Substitutions in a minibinder against a bS18 acetyltransferase

The target is the [ribosomal protein bS18]-alanine N-acetyltransferase from Acetobacteraceae, or possibly one domain of it. Its site spans helices, strands and loops, and mixes hydrophobic and aromatic side chains with charges of both signs.

Target sequence: MTLSPRPAGAQATLLAHIHARAFPPTHRWDAQAMQALLDMPGVCVVMAAGDAPGFIMARTLFDEAEILTFAVDPAWQRRGIGRDLLARCTRQVGEAGARTLFLEVAMDNVPAMGLYRANGFAQAGIRRHYYPDGMDACVMRRVI

The starting design is a 63-residue minibinder: MTREEILEANQRAHFVVIQAVAKPEDLAEAEAILSPDSPLSPEERLKAIRDIFGKYSGRGSLQ

All structures and binding outcomes here are computed, with none measured in a laboratory. Every substitution is in the binder, and each mutant is built on and compared with the incumbent, the best design so far.

What does p.Asn10Gln/p.Ser61Leu, in helix 1 and the C-terminal loop, do to the starting design?

Prediction: The mutant ranks better and becomes the incumbent. Binder Ser61 hydrogen-bonds to target Ala22 and Gln77, whereas leucine rests against target Phe70 and Ala71, and the neighboring binder Leu62 leaves that phenylalanine. Binder Gln10, like the asparagine before it, only grazes the target. The new hydrophobic contact may explain the gain, but neither substitution is tested alone.

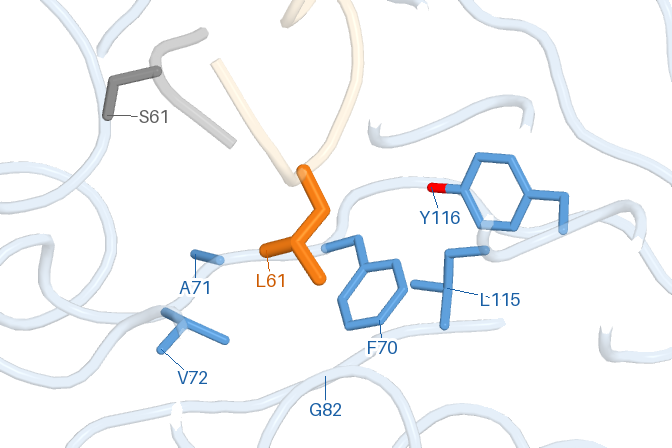
Binder p.Ser61Leu near target Phe70, Ala71 and Val72, with the old binder laid onto the new pose, the old side chain gray, the new one orange and target residues blue. The close-ups each come from a single predicted structure, whose polar contacts are dashed; the text follows the consensus of the predictions, so the two can differ.

How does p.Met1Leu/p.Gln19Leu compare with the incumbent?

Prediction: It scores far below and is dropped. In the incumbent, binder Met1 touches target Phe62, while Gln19 in binder helix 1 hydrogen-bonds to the backbone of target Met1 and lies against target Thr2 and Leu3. A leucine side chain cannot make that bond, though the mutant has no reliable pose and either substitution could be responsible.

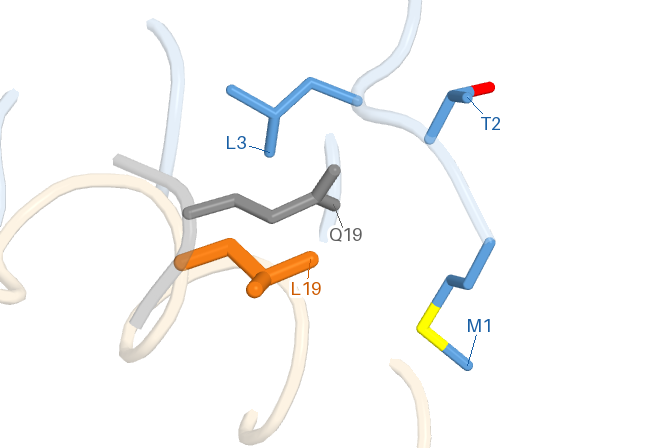
Binder p.Gln19Leu beside target Met1, Thr2 and Leu3, with the mutant laid onto the earlier pose.

What follows from p.Phe15Met/p.Arg59Val?

Prediction: A large predicted loss leaves the incumbent in place. Binder Phe15, in helix 1, only brushes target Met1. Binder Arg59, in the C-terminal loop, forms salt bridges with target Asp108 and Asp133, contacts target Tyr131 and Met135, and pairs its backbone with that of target Ala106. Valine lacks both the charge and the reach, making it the likelier cause, although this double mutant cannot be placed with confidence.

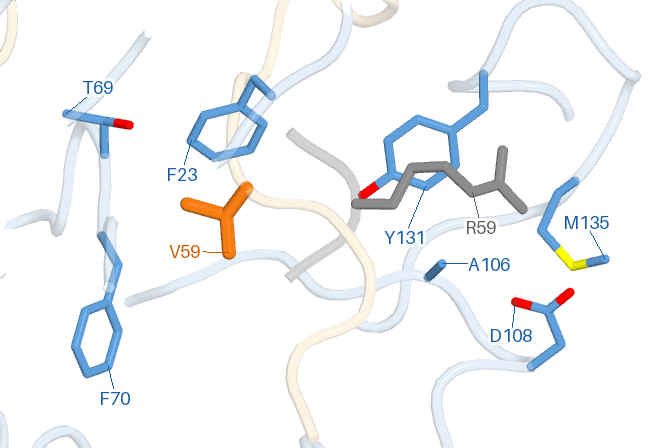
Binder p.Arg59Val among target Ala106, Asp108, Tyr131 and Met135, with the mutant laid onto the earlier pose.

What happens when p.Gln19Asn shortens a side chain but keeps its amide?

Prediction: The mutant is predicted to bind far more weakly and is discarded. No dependable pose emerges. Asparagine is one methylene shorter and may fail to reach the backbone of target Met1, suggesting that polarity alone is not enough here.

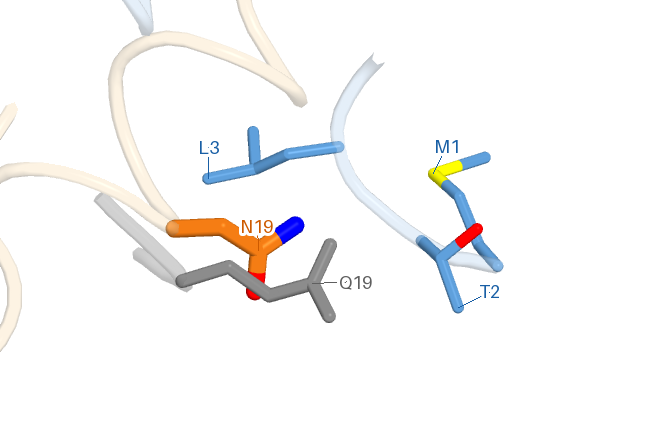
Binder p.Gln19Asn beside target Met1, Thr2 and Leu3, with the mutant laid onto the earlier pose.

Where does p.Arg12Val/p.Tyr56Asn rank?

Prediction: It ranks far worse, so neither substitution is kept. Binder Arg12, in helix 1, sits near the like-charged target Arg59, and binder Tyr56, in helix 3, hydrogen-bonds through its backbone to target Trp29. Removing a repulsion might seem helpful, and asparagine could in principle keep a backbone bond. The old contacts therefore do not explain the result, and the new pose is uncertain.

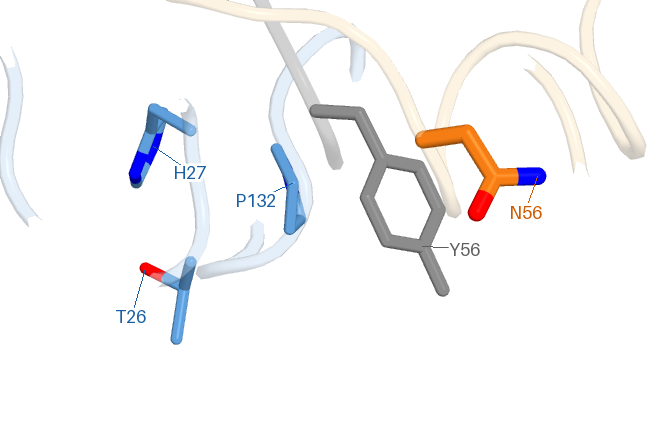
Binder p.Tyr56Asn near target Thr26, His27 and Pro132.

How does the complex respond to p.Phe53Asp/p.Leu62Ile?

Prediction: The pair is predicted to destabilize the complex greatly and is set aside. In the incumbent, Phe53 in binder helix 3 lies against target Trp29, and binder Leu62 in the loop meets target Pro111. A carboxylate beside tryptophan seems more disruptive than an exchange of leucine for its isomer, but the effects are not separated and the mutant's placement is unreliable.

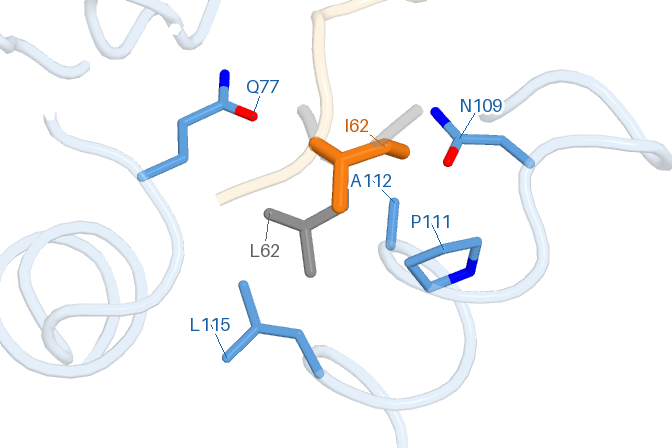
Binder p.Leu62Ile near target Pro111, Ala112 and Leu115.

What is the effect of adding a side chain to the C-terminal loop with p.Gly58Glu?

Prediction: The mutant scores below the incumbent, and glycine stays. Binder Gly58 skims target Phe23, His27 and Tyr131, whereas glutamate presses against target Phe23 and Thr69. Elsewhere, binder Ala13 trades target Met40 and Leu68 for target Arg59. Placing a charge against an aromatic ring may be costly, or the loop may need glycine's flexibility.

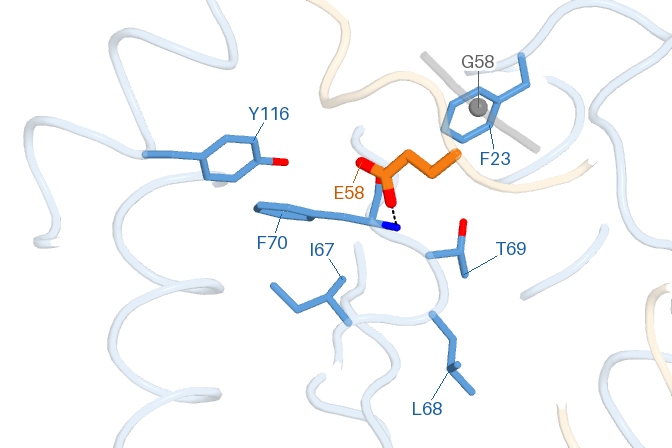
Binder p.Gly58Glu near target Phe23, Thr69 and Phe70.

How does p.Val17Leu, a larger hydrophobic residue in helix 1, fare?

Prediction: It ranks about level with the incumbent and is not adopted. Binder Val17 contacts target Trp29 and Leu37, while leucine reaches target Met40, Arg59 and Leu68 instead. One largely hydrophobic set of contacts appears to replace another of similar worth.

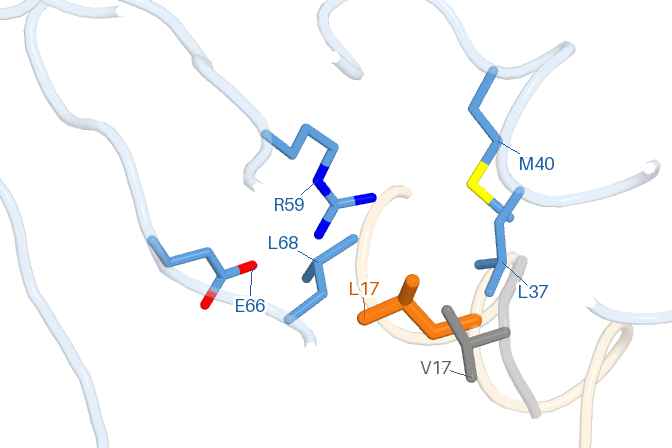
Binder p.Val17Leu near target Leu37, Met40, Arg59 and Leu68, with the old binder laid onto the new pose.

What does p.Ala9Lys do in the same helix?

Prediction: It brings a predicted loss and is not carried forward. Binder Ala9 touches target Leu61, and its backbone accepts a hydrogen bond from target Arg59. Lysine contacts target Phe62 instead, and binder His14 loses its bond to target Glu66. A long, positive side chain may fit poorly so near the target's arginine.

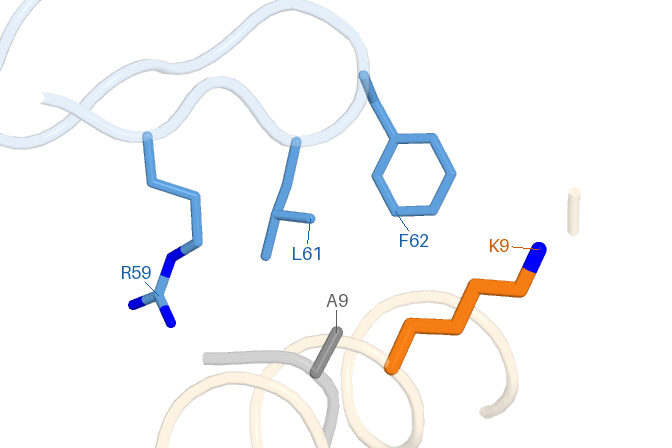
Binder p.Ala9Lys near target Arg59, Leu61 and Phe62.

How does p.Met1Phe/p.Gln19Val compare?

Prediction: This mutant ranks far worse, and the incumbent stands. The model cannot settle on a pose, so whether phenylalanine keeps the contact with target Phe62 is unknown. Valine cannot reproduce the hydrogen bond from binder Gln19 to target Met1, which fits the earlier losses involving that position without isolating the cause.

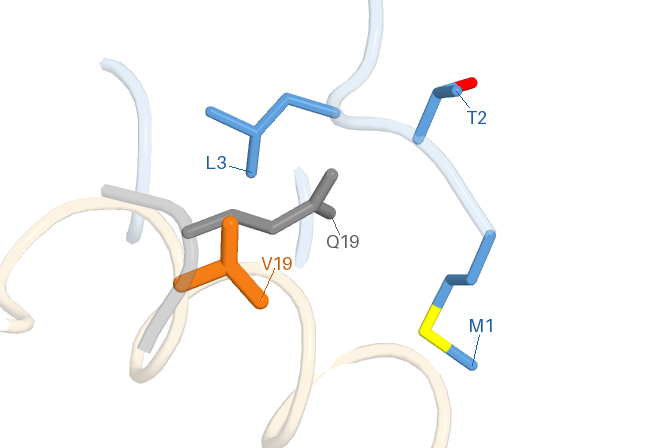
Binder p.Gln19Val beside target Met1, Thr2 and Leu3, with the mutant laid onto the earlier pose.

What comes of placing proline in the C-terminal loop with p.Arg59Pro?

Prediction: The mutant is predicted to bind more weakly, so arginine is retained. The pose shifts, and proline settles against target Phe70, Ala112 and Tyr116. It has no charge for target Asp108 and Asp133 and no backbone NH to donate, and the bond to target Ala106 disappears. The new hydrophobic contacts apparently do not repay these losses.

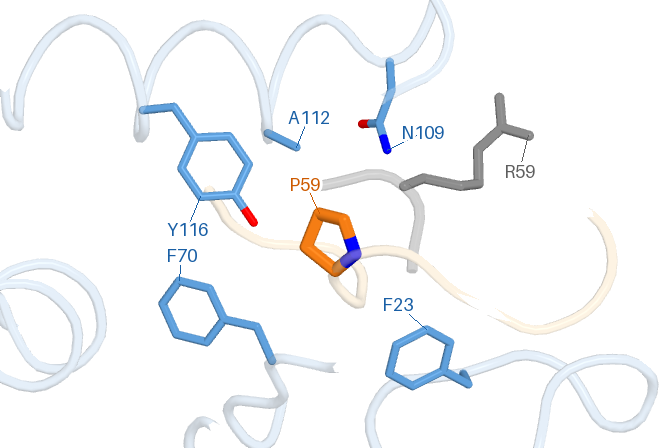
Binder p.Arg59Pro near target Phe70, Ala112 and Tyr116, with the old binder laid onto the new pose.

Where does p.Tyr56Glu, in helix 3, leave the design?

Prediction: It scores below the incumbent and is dropped. Binder Tyr56 bonds to target Trp29 through its backbone, and the mutant has no trustworthy pose, so the contacts offer little explanation. The aromatic ring may help position this stretch in a way that neither glutamate nor asparagine can.

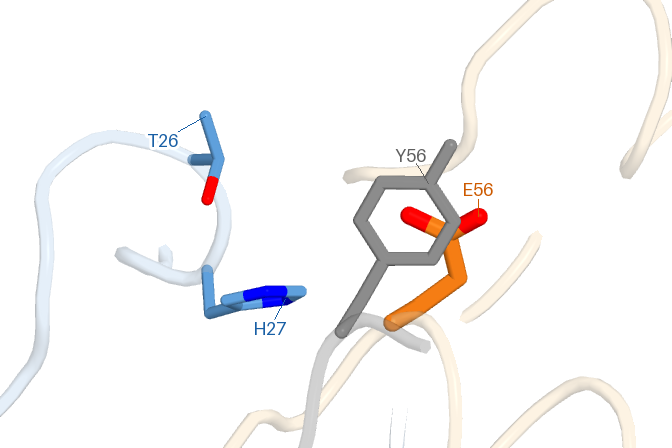
Binder p.Tyr56Glu near target Thr26 and His27.

What does p.Gln19Leu do on its own?

Prediction: It is predicted to destabilize the complex greatly and is rejected. The pose is again unresolved, so this substitution suffices for a large loss with binder Met1 intact. Taken with the asparagine and valine mutants, it suggests that this incumbent needs both glutamine's length and its amide to engage the target's N-terminus.

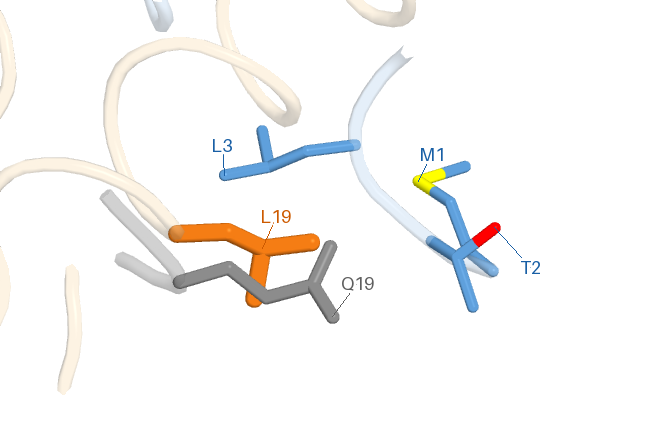
Binder p.Gln19Leu beside target Met1, Thr2 and Leu3, with the mutant laid onto the earlier pose.

How does p.Arg12Tyr rank?

Prediction: It ranks far worse, and arginine remains. Tyrosine removes the positive charge near target Arg59, yet the binder can no longer be placed reliably. Both mutants that replace binder Arg12 fare badly for reasons the contacts do not reveal, so nearby like charges alone are weak grounds for a substitution.

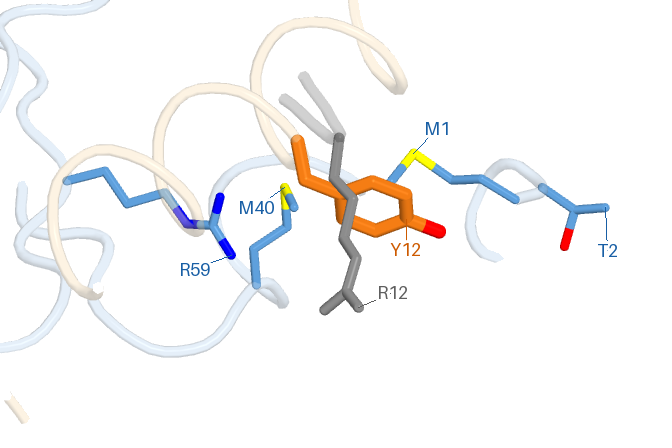
Binder p.Arg12Tyr near target Met1, Met40 and Arg59, with the mutant laid onto the earlier pose.

What happens when p.Asp51Arg reverses a charge in helix 3?

Prediction: A predicted gain makes this mutant the incumbent. Binder Asp51 scarcely reaches target Tyr130, whereas arginine hydrogen-bonds to the backbone of target His129. The backbone of binder Arg50 also gains a bond to target Tyr130, while binder Val16 and Gln19 lose contact with target Leu3. A long hydrogen-bond donor probably suits this target loop better than a short acid does.

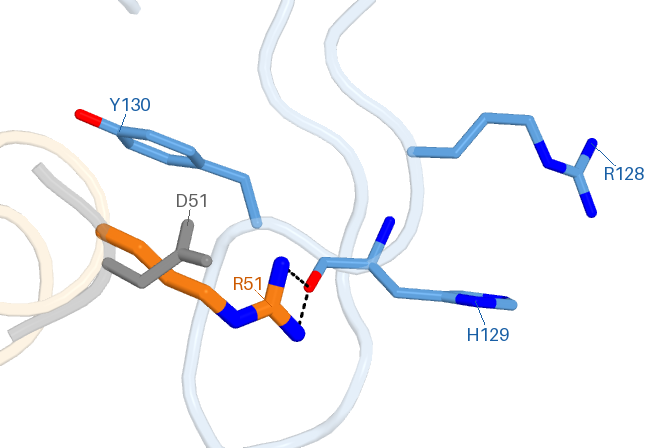
Binder p.Asp51Arg near target Arg128, His129 and Tyr130.

What is the result of p.Gln10Phe/p.Gly58Ile?

Prediction: The mutant scores far below the incumbent and is discarded. Beforehand, binder Gln10 rests on target Leu61, and binder Gly58 lightly touches target Phe23 and His27. Both replacements add hydrophobic bulk, and no convincing pose results. A need for glycine at position 58 would agree with the glutamate mutant, but phenylalanine may also contribute.

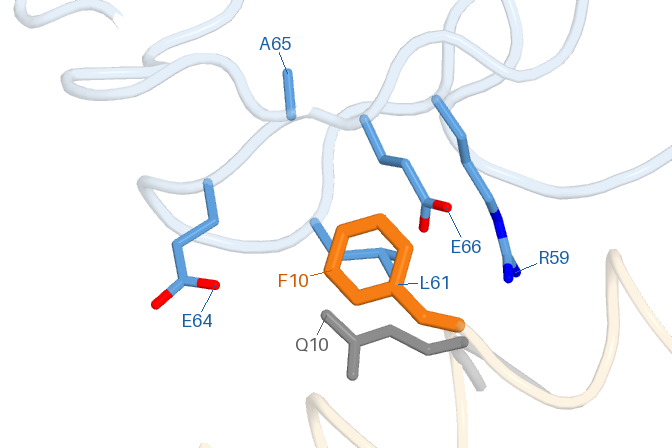
Binder p.Gln10Phe near target Arg59, Leu61 and Glu64.

How does p.His14Leu, in helix 1, affect the complex?

Prediction: It is predicted to stabilize the complex greatly, and the mutant becomes the incumbent. Binder His14 hydrogen-bonds to target Glu66, while leucine gives up that bond and nestles against target Leu68. The pose shifts, bringing binder Met1, Arg3 and Leu7 onto target Pro41, Phe62 and Leu61, respectively, as binder Ala9 and Gln10 leave target Leu61. A nonpolar side chain here plausibly lets the whole helix seat better.

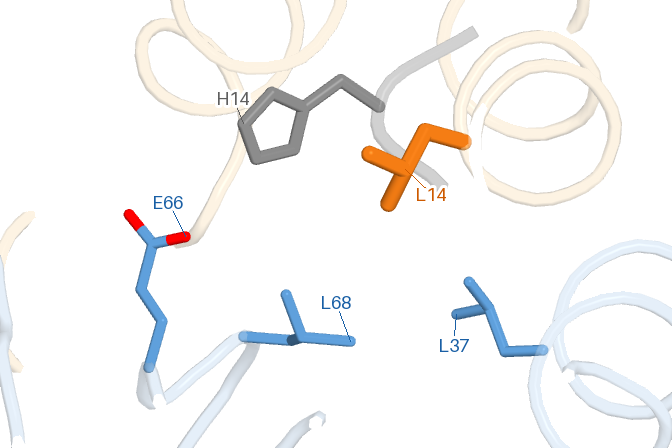
Binder p.His14Leu near target Leu37, Glu66 and Leu68.

The best design overall carries p.Asn10Gln/p.His14Leu/p.Asp51Arg/p.Ser61Leu. It ranks far better than the start, and its interface is predicted with confidence.

Final sequence: MTREEILEAQQRALFVVIQAVAKPEDLAEAEAILSPDSPLSPEERLKAIRRIFGKYSGRGLLQ

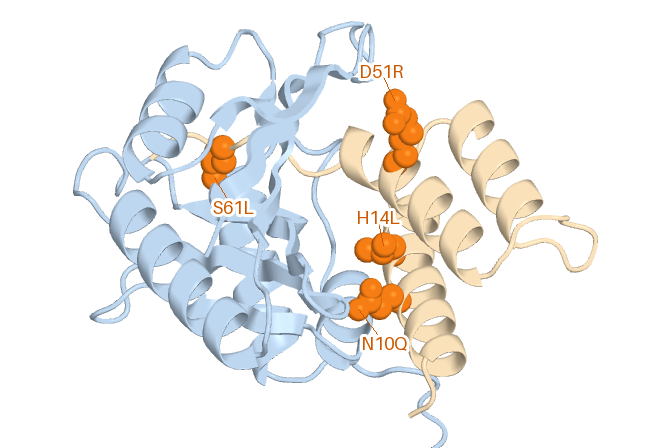
The whole final complex, with the target pale blue, the binder pale orange and side chains that differ from the start as orange spheres.

Against this target, the predictions favor a hydrophobic face on binder helix 1. Binder Leu14, the source of the largest predicted gain, meets target Leu68, while binder Ala13 and Val17 cover target Trp29, Leu37 and Met40. Leucine serves about as well as valine at position 17, and alanine is preferred to lysine at 9. In the final pose, binder Gln10 adds hydrogen bonds to target Arg59 and the backbones of target Pro41 and Thr60.

In helix 3 and the following loop, the favored design combines nonpolar contacts with long positive side chains. Binder Phe53 lies against target Trp29 and Leu68, binder Tyr56 against target Pro132, and binder Leu61 now against target Ala22 and Phe23. Binder Arg50 pairs with target Glu66 and Glu104, and binder Arg59 with target Asp108 and Asp133. Arginine is also preferred to aspartate at binder position 51, beside target Tyr130.

The predictions argue against replacing binder Arg59, enlarging binder Gly58, or putting an acid at position 56 and, less certainly, 53. They also favor keeping binder Arg12 and Gln19. Neither is among the final contacts, but every mutant that replaces either in an earlier incumbent shows a large predicted loss.